A single leucine, set on a helix beside arginine-rich loops, stands out at this site on the DUF488 domain-containing protein from the Terrabacteria group.

Target sequence: MRVYTIGVYGWSAEHFITRLREEGVEMVVDTRQRRGVRGKEYRFANSLALQNLLRQHGIAYKYIKALAPPVSIRRVQKQIDTAGRVRKRDRESLSSDYITQYERLVLDRYDWSELEEIRKSGIQSIALLCVERNPEACHRSLIACRLQKIYGVEVYHLTP

The starting design is a helical minibinder of 87 residues: EEEEERREELREMIEEALEYAADLIEDYEEDAGNYPAYRRLVRARRELRRAMRNPNLSLAELNAIFYDLMDEMDYFEEQVDAARAAQ

Folding the sequences together gives this model.
């Protein structure tokens, strides 16, 4: 199984879908806490628009809210961003505090059998979706790292 | 049936947007005169709340009104950011 990661910021709808098709992605796994995306250029990633776009190109969609970062963890990173005057779309990395809490509260508690069922269903390539431009600034990289440790999957970070 | 599920997803996103907009409106009420976009934001939120109560709107029509509020929130926050940079 191949595990890709992909964000929203910096992509157009055309480049986003073309890249997923070029890599042979079979399913997008949406891990966002909020599925509405601000900015006219990113409307393609709004949940309804995204599902229509993926369906038009034969790519399955699955939402796993259990992998979304809880509000409390997101607040910690937002406070750090604000103090450093960094916008979410310009963030380059996650704080060590965020990483520790996300691993403990989310990844250590998640029932990974749901993703194993995806693999057993015959899907051999998935893309973990969140919004951030840089995978190091996003929980999607932490999910991918855990999947690599648990299942030995190949991981590829797609960037604009 | 699939359409009703999509409407419920849209309602969830709308409720989040309405709540966020309400917080912005409250936080800046005393400074409303400093932000040309403030009244537009208030109006956009009101229009979306009205649309939520209209059973005759199509999914596409409701979604467009949702995007109108999302755009007005972006526009308002740009004004707030610009005002902070000028200080």
């Amino acid at each position: 199984m191949r595990v890709y990661t992909i964000g929203v910021y910096g992509w157009s709808a055309e480049h986003f879908i073309t890249r997923l098709r070029e890599e042979g992605v079979e399913m997008v796994v949406d891990t966002r806490q909020r599925r509405g995306v601000r900015g006219k250029e990113y409307r393609f990633a709004n949940s309804l628009a995204l599902q229509n776009l993926l369906r038009q190109h034969g790519i399955a969609y699955k939402y796993i809210k259990a992998l979304a970062p809880p509000v409390s963890i997101r607040r910690v990173q937002k406070q750090i961003d604000t103090a450093g005057r960094v916008r979410k779309r310009d963030r380059e990395s996650l704080s060590s505090d965020y990483i520790t809490q996300y691993e403990r509260l989310v990844l250590d508690r998640y029932d990974w059998s749901e993703l194993e069922e995806i693999r057993k269903s015959g899907i051999q390539s998935i893309a973990l979706l969140c919004v951030e431009r840089n995978p190091e600034a996003c929980h999607r990289s932490l999910i991918a790292c855990r999947l690599q440790k648990i299942y030995g999957v190949e991981v590829y970070h797609l960037t604009p | 049936e699939e359409e009703e599920e999509r409407r419920e997803e849209l309602r969830e996103m709308i409720e989040e947007a309405l709540e966020y907009a309400a917080d912005l409106i409250e936080d800046y009420e005393e400074d409303a005169g400093n932000y040309p976009a403030y009244r537009r934001l208030v109006r956009a939120r009101r229009e979306l709340r009205r649309a939520m109560r209209n059973p005759n709107l199509s999914l596409a029509e409701l979604n467009a009104i949702f995007y109108d509020l999302m755009d007005e929130m972006d526009y308002f926050e740009e004004q707030v950011d610009a005002a902070r940079a000028a200080q």

All structures and outcomes are computed rather than measured, with each swap's effect inferred from how a model scores the predicted interface. Every trial modifies the current lead, initially the starting design, and is compared with it.

## Trial 1

Q: On binder helix 1, E9 hydrogen-bonds to target S47 and Q51 and rests on L48, while Y20 grazes target R34 and R38. On helix 3, D71 and E77 form salt bridges with target R43 and R38, respectively. What does E9D/Y20F/D71Y/E77R do?

A: Predicted affinity falls sharply, and no reliable pose emerges. Removing two acids that face arginines, and making one of those positions positive, is a plausible cause.

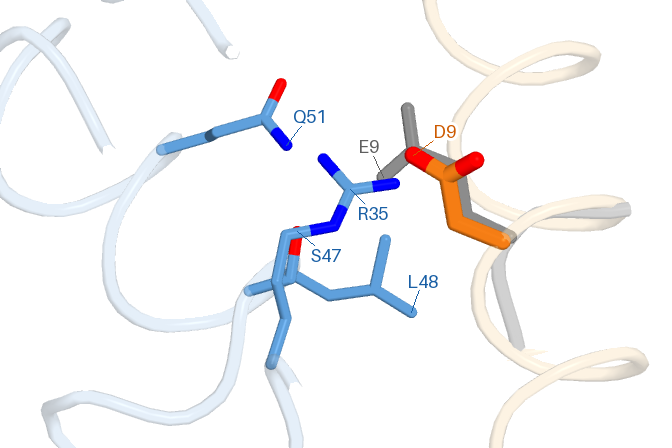
E9D, overlaid on the earlier pose, with the old side chain gray, the new one orange and target R35, S47, L48 and Q51 blue. In every panel, a dashed line is a polar contact in that particular model; the text goes by what most predictions agree on, which may be fewer bonds.

## Trial 2

Q: E12 on binder helix 1 only brushes target R35. How does E12L fare?

A: It underperforms in silico and cannot be placed with confidence. Even a loosely positioned acid may attract R35 in a way leucine cannot. The starting design remains the current lead.

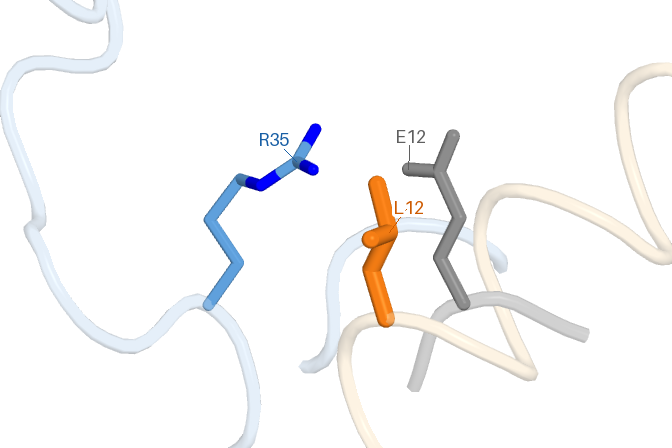
E12L beside target R35.

## Trial 3

Q: On binder helix 3, M73 and D74 lie against target R38. D74 also pairs with its charge and hydrogen-bonds to the target G39 backbone. What follows from M73E/D74E?

A: Predicted binding is essentially unchanged, and the swaps are not kept. Binder E73 gains a salt bridge to R38, but positions 74 and 77 lose theirs. E74 keeps the backbone bond while nearing the like-charged target E41. Gains and losses may cancel.

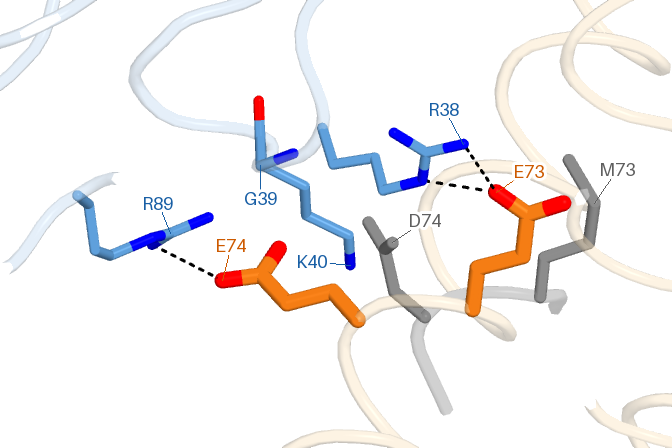
M73E/D74E with target R38, G39 and K40.

## Trial 4

Q: Binder R6, on helix 1, touches target L48, hydrogen-bonds to N52 and sits near the positive R55. Binder E9 bonds to target S47 and Q51. What is the effect of R6Q/E9S?

A: The pair is predicted to improve binding and joins the current lead. Q6 keeps the L48 and N52 contacts, S9 bonds to S47, and binder L59 and N63 settle against L48. Relief of repulsion from R55 may help, as may the smaller side chain at position 9.

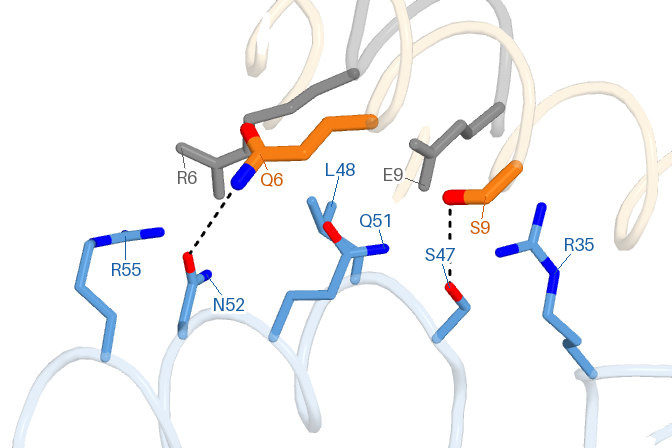
R6Q/E9S with target S47, L48, Q51, N52 and R55.

## Trial 5

Q: E2, at the start of binder helix 1, scarcely reaches target R55. How does E2F compare?

A: It is superior by the score and is carried forward. F2 lies against target Q51 and R55. The flat ring probably covers these long side chains better than the loosely engaged acid does.

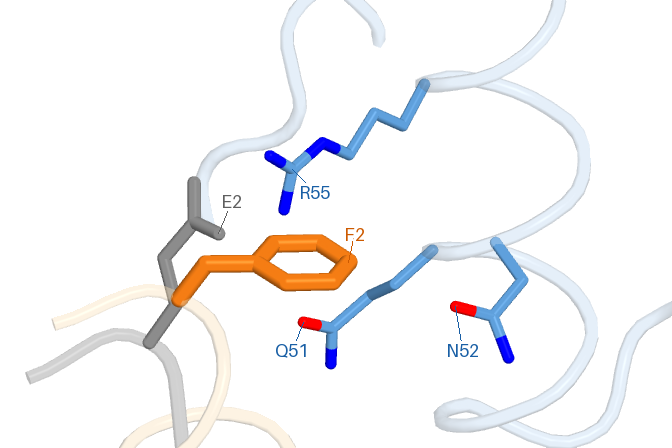
E2F with target Q51, N52 and R55.

## Trial 6

Q: Binder F2 covers target Q51 and R55, and binder E5 grazes Q51. On helix 3, M73 and E77 hold target R38, the first by packing and a backbone hydrogen bond, the second by charge. What does F2V/E5Q/M73A/E77M do?

A: It is predicted to impair binding severely, leaving no dependable pose. Losing the ring along with two partners of R38 probably loosens both ends of the interface.

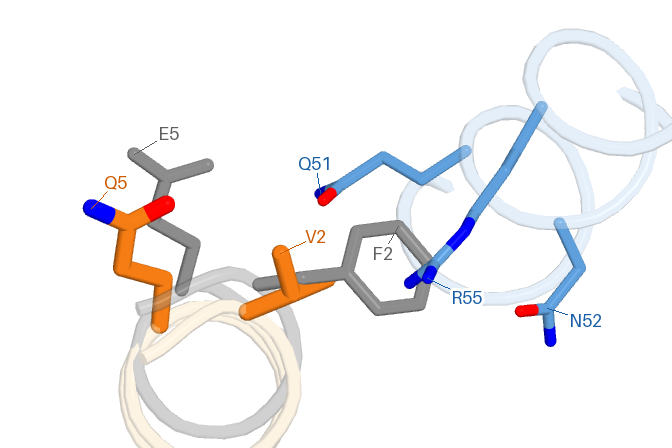
F2V/E5Q, overlaid on the earlier pose, with target Q51, N52 and R55.

## Trial 7

Q: M13, midway along binder helix 1, nestles among target R35, G36, N46 and S47. What happens with M13S?

A: Predicted affinity falls steeply. S13 makes only glancing contact with R35, G36 and S47, suggesting that this spot needs a larger, nonpolar side chain to fill it.

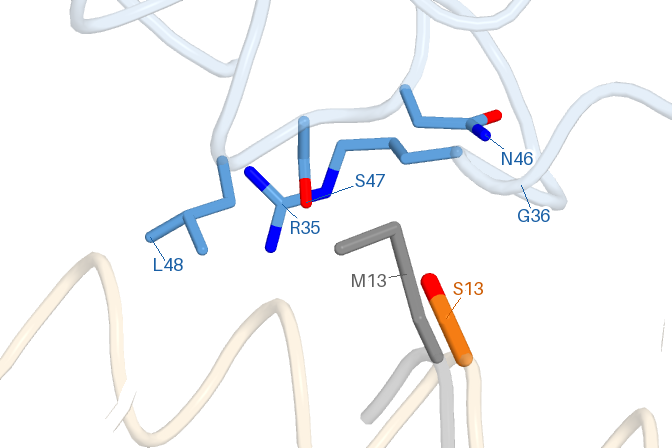
M13S with target R35, G36, N46, S47 and L48.

## Trial 8

Q: In the current lead, binder E5 brushes target Q51 and binder E16 leans on target R34. Binder E12 and E77 form salt bridges with target R35 and R38, respectively. How does E5Q/E12Q/E16Y/E77G fare?

A: It is far inferior by the score, and its placement is uncertain. Removing four acids likely weakens attraction to this positive surface, and glycine may also destabilize helix 3.

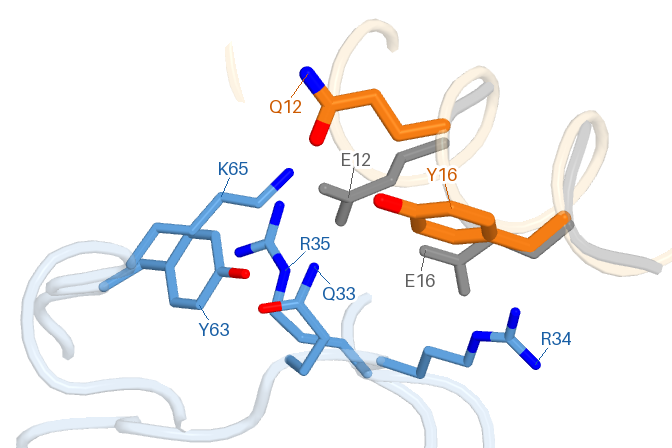
E12Q/E16Y, overlaid on the earlier pose, with target Q33, R34 and R35.

## Trial 9

Q: Binder S9 now hydrogen-bonds to target S47 and Q51, while binder M73 lies along target R38. What comes of S9D/M73W?

A: The variant underperforms badly in silico. D9 keeps both bonds and adds a salt bridge to target R35, and W73 touches target R34 and R38. However, the pose shifts, parting binder F2 from Q51 and binder M70 from R38. The new contacts may come at the cost of overall fit.

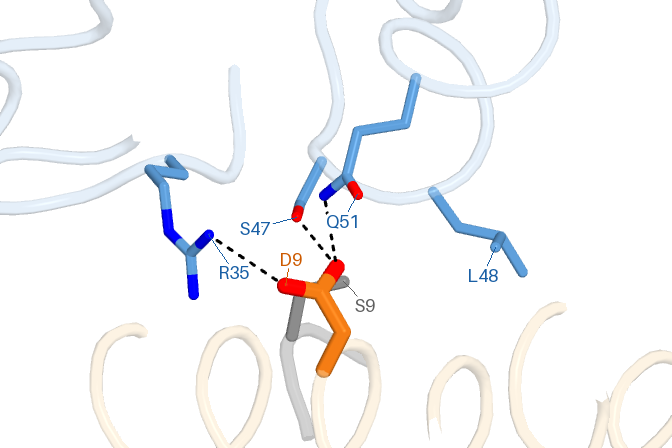
S9D with target R35, S47, L48 and Q51.

## Trial 10

Q: On binder helix 3, M70 rests on target R38, and D74 pairs with that arginine and bonds to the target G39 backbone. What does M70F/D74S do?

A: Predicted affinity drops a long way, with no trustworthy pose to inspect. The lost charge pair, a poorly fitting ring or both could be responsible.

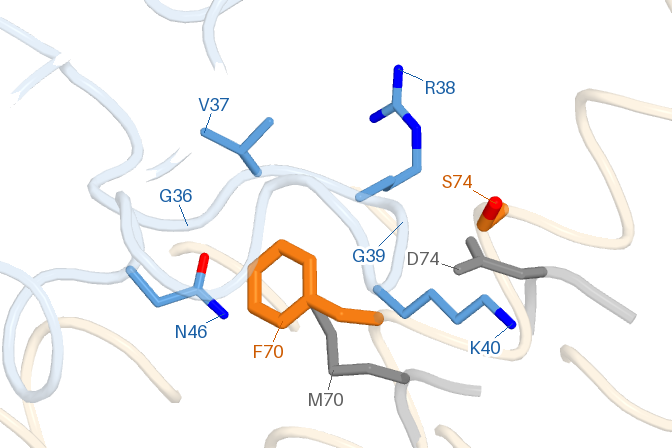
M70F/D74S with target V37, R38, G39 and K40.

## Trial 11

Q: On binder helix 1, E12 pairs with target R35 and I14 has no lasting target contact. On helix 3, L59 and N63 now only skim target L48. How does E12D/I14S/L59F/N63V compare?

A: It outperforms the current lead in silico and replaces it. F59 and V63 both press against L48, as does binder M13. D12 keeps the salt bridge, S14 stays out of steady contact, and binder Q6 and S9 gain bonds to target Q51 and R35, respectively. Better burial of the target leucine is a likely reason, though no swap is tested alone.

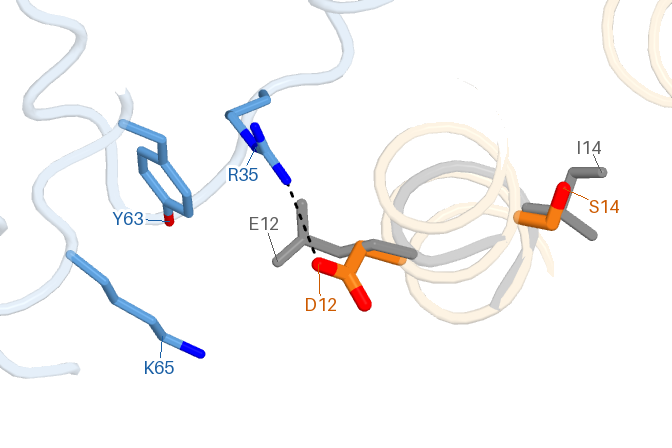
E12D/I14S with target R35, Y63 and K65.

## Trial 12

Q: Binder F2 covers target Q51, N52 and R55. Binder E16 touches target R34, while binder Y20 grazes target R38 and binder D74 forms a salt bridge with it. What follows from F2Y/E16N/Y20V/D74E?

A: The set is predicted to impair binding greatly. Y2 bonds to N52 and touches R55 but leaves Q51, while N16 and V20 contact R34. E74 retains a bond to target G39 but loses the R38 bridge. These losses may outweigh a new bridge from binder E19 to R34.

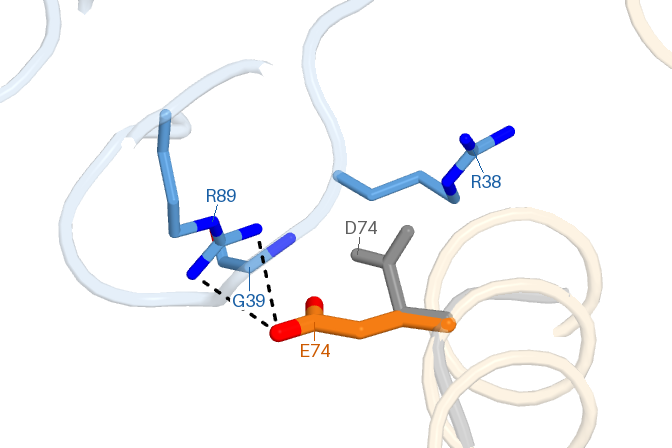
D74E, with the old binder overlaid on the new pose, near target R38, G39 and R89.

## Trial 13

Q: On binder helix 1, D12 pairs with target R35, and M13 touches target R35, G36, N46 and L48. What is the effect of D12E/M13L?

A: Predicted affinity rises, and both swaps are kept. E12 preserves the salt bridge, while L13 packs against just N46 and L48. Binder E16 and Y20 gain hydrogen bonds to the target G36 backbone and R38, respectively, and binder E19 pairs with target R34. A few other contacts lapse, but helix 1 may now sit better against the arginine loop.

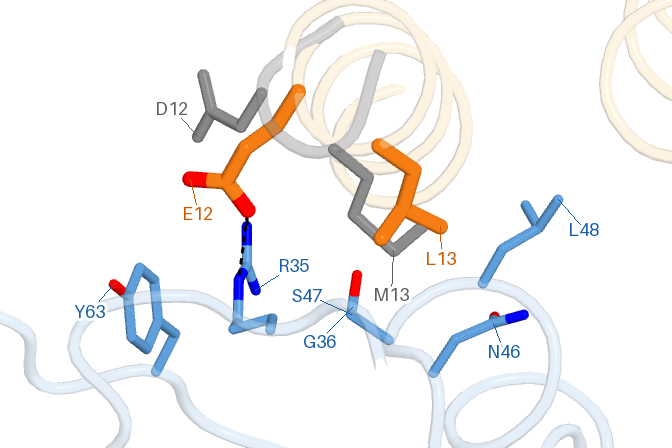
D12E/M13L with target R35, G36, N46 and L48.

## Trial 14

Q: The ring of binder F2 spans Q51, N52 and R55 on the target helix. How does F2Q fare?

A: It is inferior by the score. Q2 touches only R55, binder Q6 loses its bonds to target L48 and Q51, and binder S9 loses its bond to target S47. The ring seems to steady these neighboring hydrogen bonds.

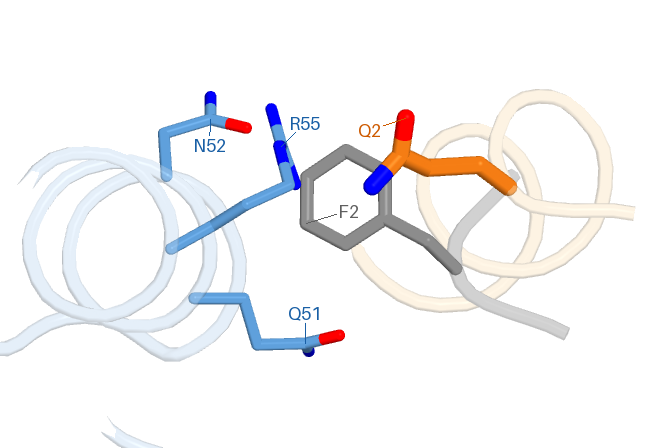
F2Q with target Q51, N52 and R55.

## Trial 15

Q: Binder Q6 bonds to target Q51, N52 and the L48 backbone. Binder E16 contacts target R34 and G36, and binder E19 and D71 pair with target R34 and R43, respectively. What does Q6N/E16H/E19Y/D71E do?

A: It underperforms heavily in silico and yields no convincing pose. Asparagine may be too short for glutamine's bonds, and two acids facing R34 disappear, but these effects cannot be separated.

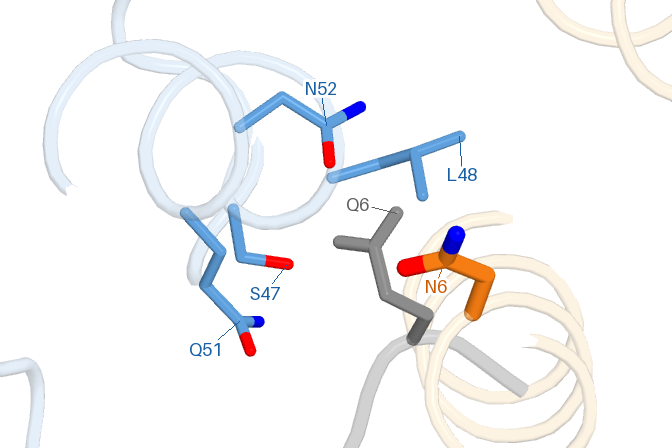
Q6N with target S47, L48, Q51 and N52.

## Trial 16

Q: Binder F2 lies across target Q51, N52 and R55, and binder L13 meets target N46 and L48. What happens with F2L/L13M?

A: Predicted affinity falls sharply, so neither swap is kept. L2 reaches only R55, and binder Q6 loses two hydrogen bonds, although M13 touches more target residues than leucine does. The resemblance to F2Q suggests that losing the ring matters, and methionine may add to the cost.

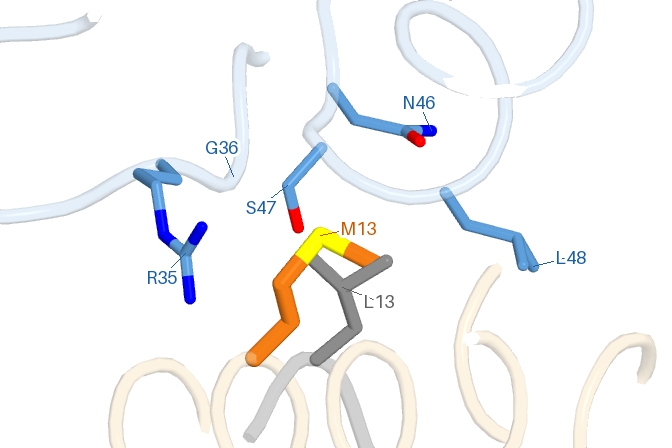
L13M with target R35, G36, N46, S47 and L48.

## What this target wants

The best design comes from trial 13 and is far superior to the start by the score. It carries E2F/R6Q/E9S/M13L/I14S/L59F/N63V, and its interface is predicted with confidence.

Final sequence: EFEEEQRESLRELSEEALEYAADLIEDYEEDAGNYPAYRRLVRARRELRRAMRNPNLSFAELVAIFYDLMDEMDYFEEQVDAARAAQ

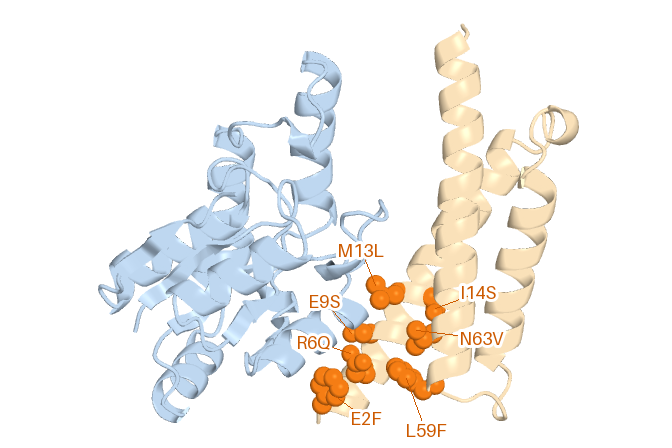
The final complex, with the target pale blue, the binder pale orange and side chains that differ from the start as orange spheres.

Around target L48, the predictions favor nonpolar binder side chains: L13, F59 and V63, each adopted alongside other swaps. Along the same target helix, they favor phenylalanine at binder position 2, over Q51, N52 and R55, followed by neutral hydrogen-bonding residues, Q6 and S9.

Facing the target's arginines, they favor acids: binder E12 for R35, E16 and E19 for R34, D71 and D74 for R43, and D74 and E77 for R38. Binder Y20 and M73 add packing against R38, and binder Y67 against R43.

The clearest things to avoid, each predicted to impair binding on its own, are serine at binder position 13, leucine at 12 and glutamine in place of the ring at 2. Combined swaps also argue, less directly, against stripping away the acids, placing aspartate at 9 or setting a positive charge beside target R55.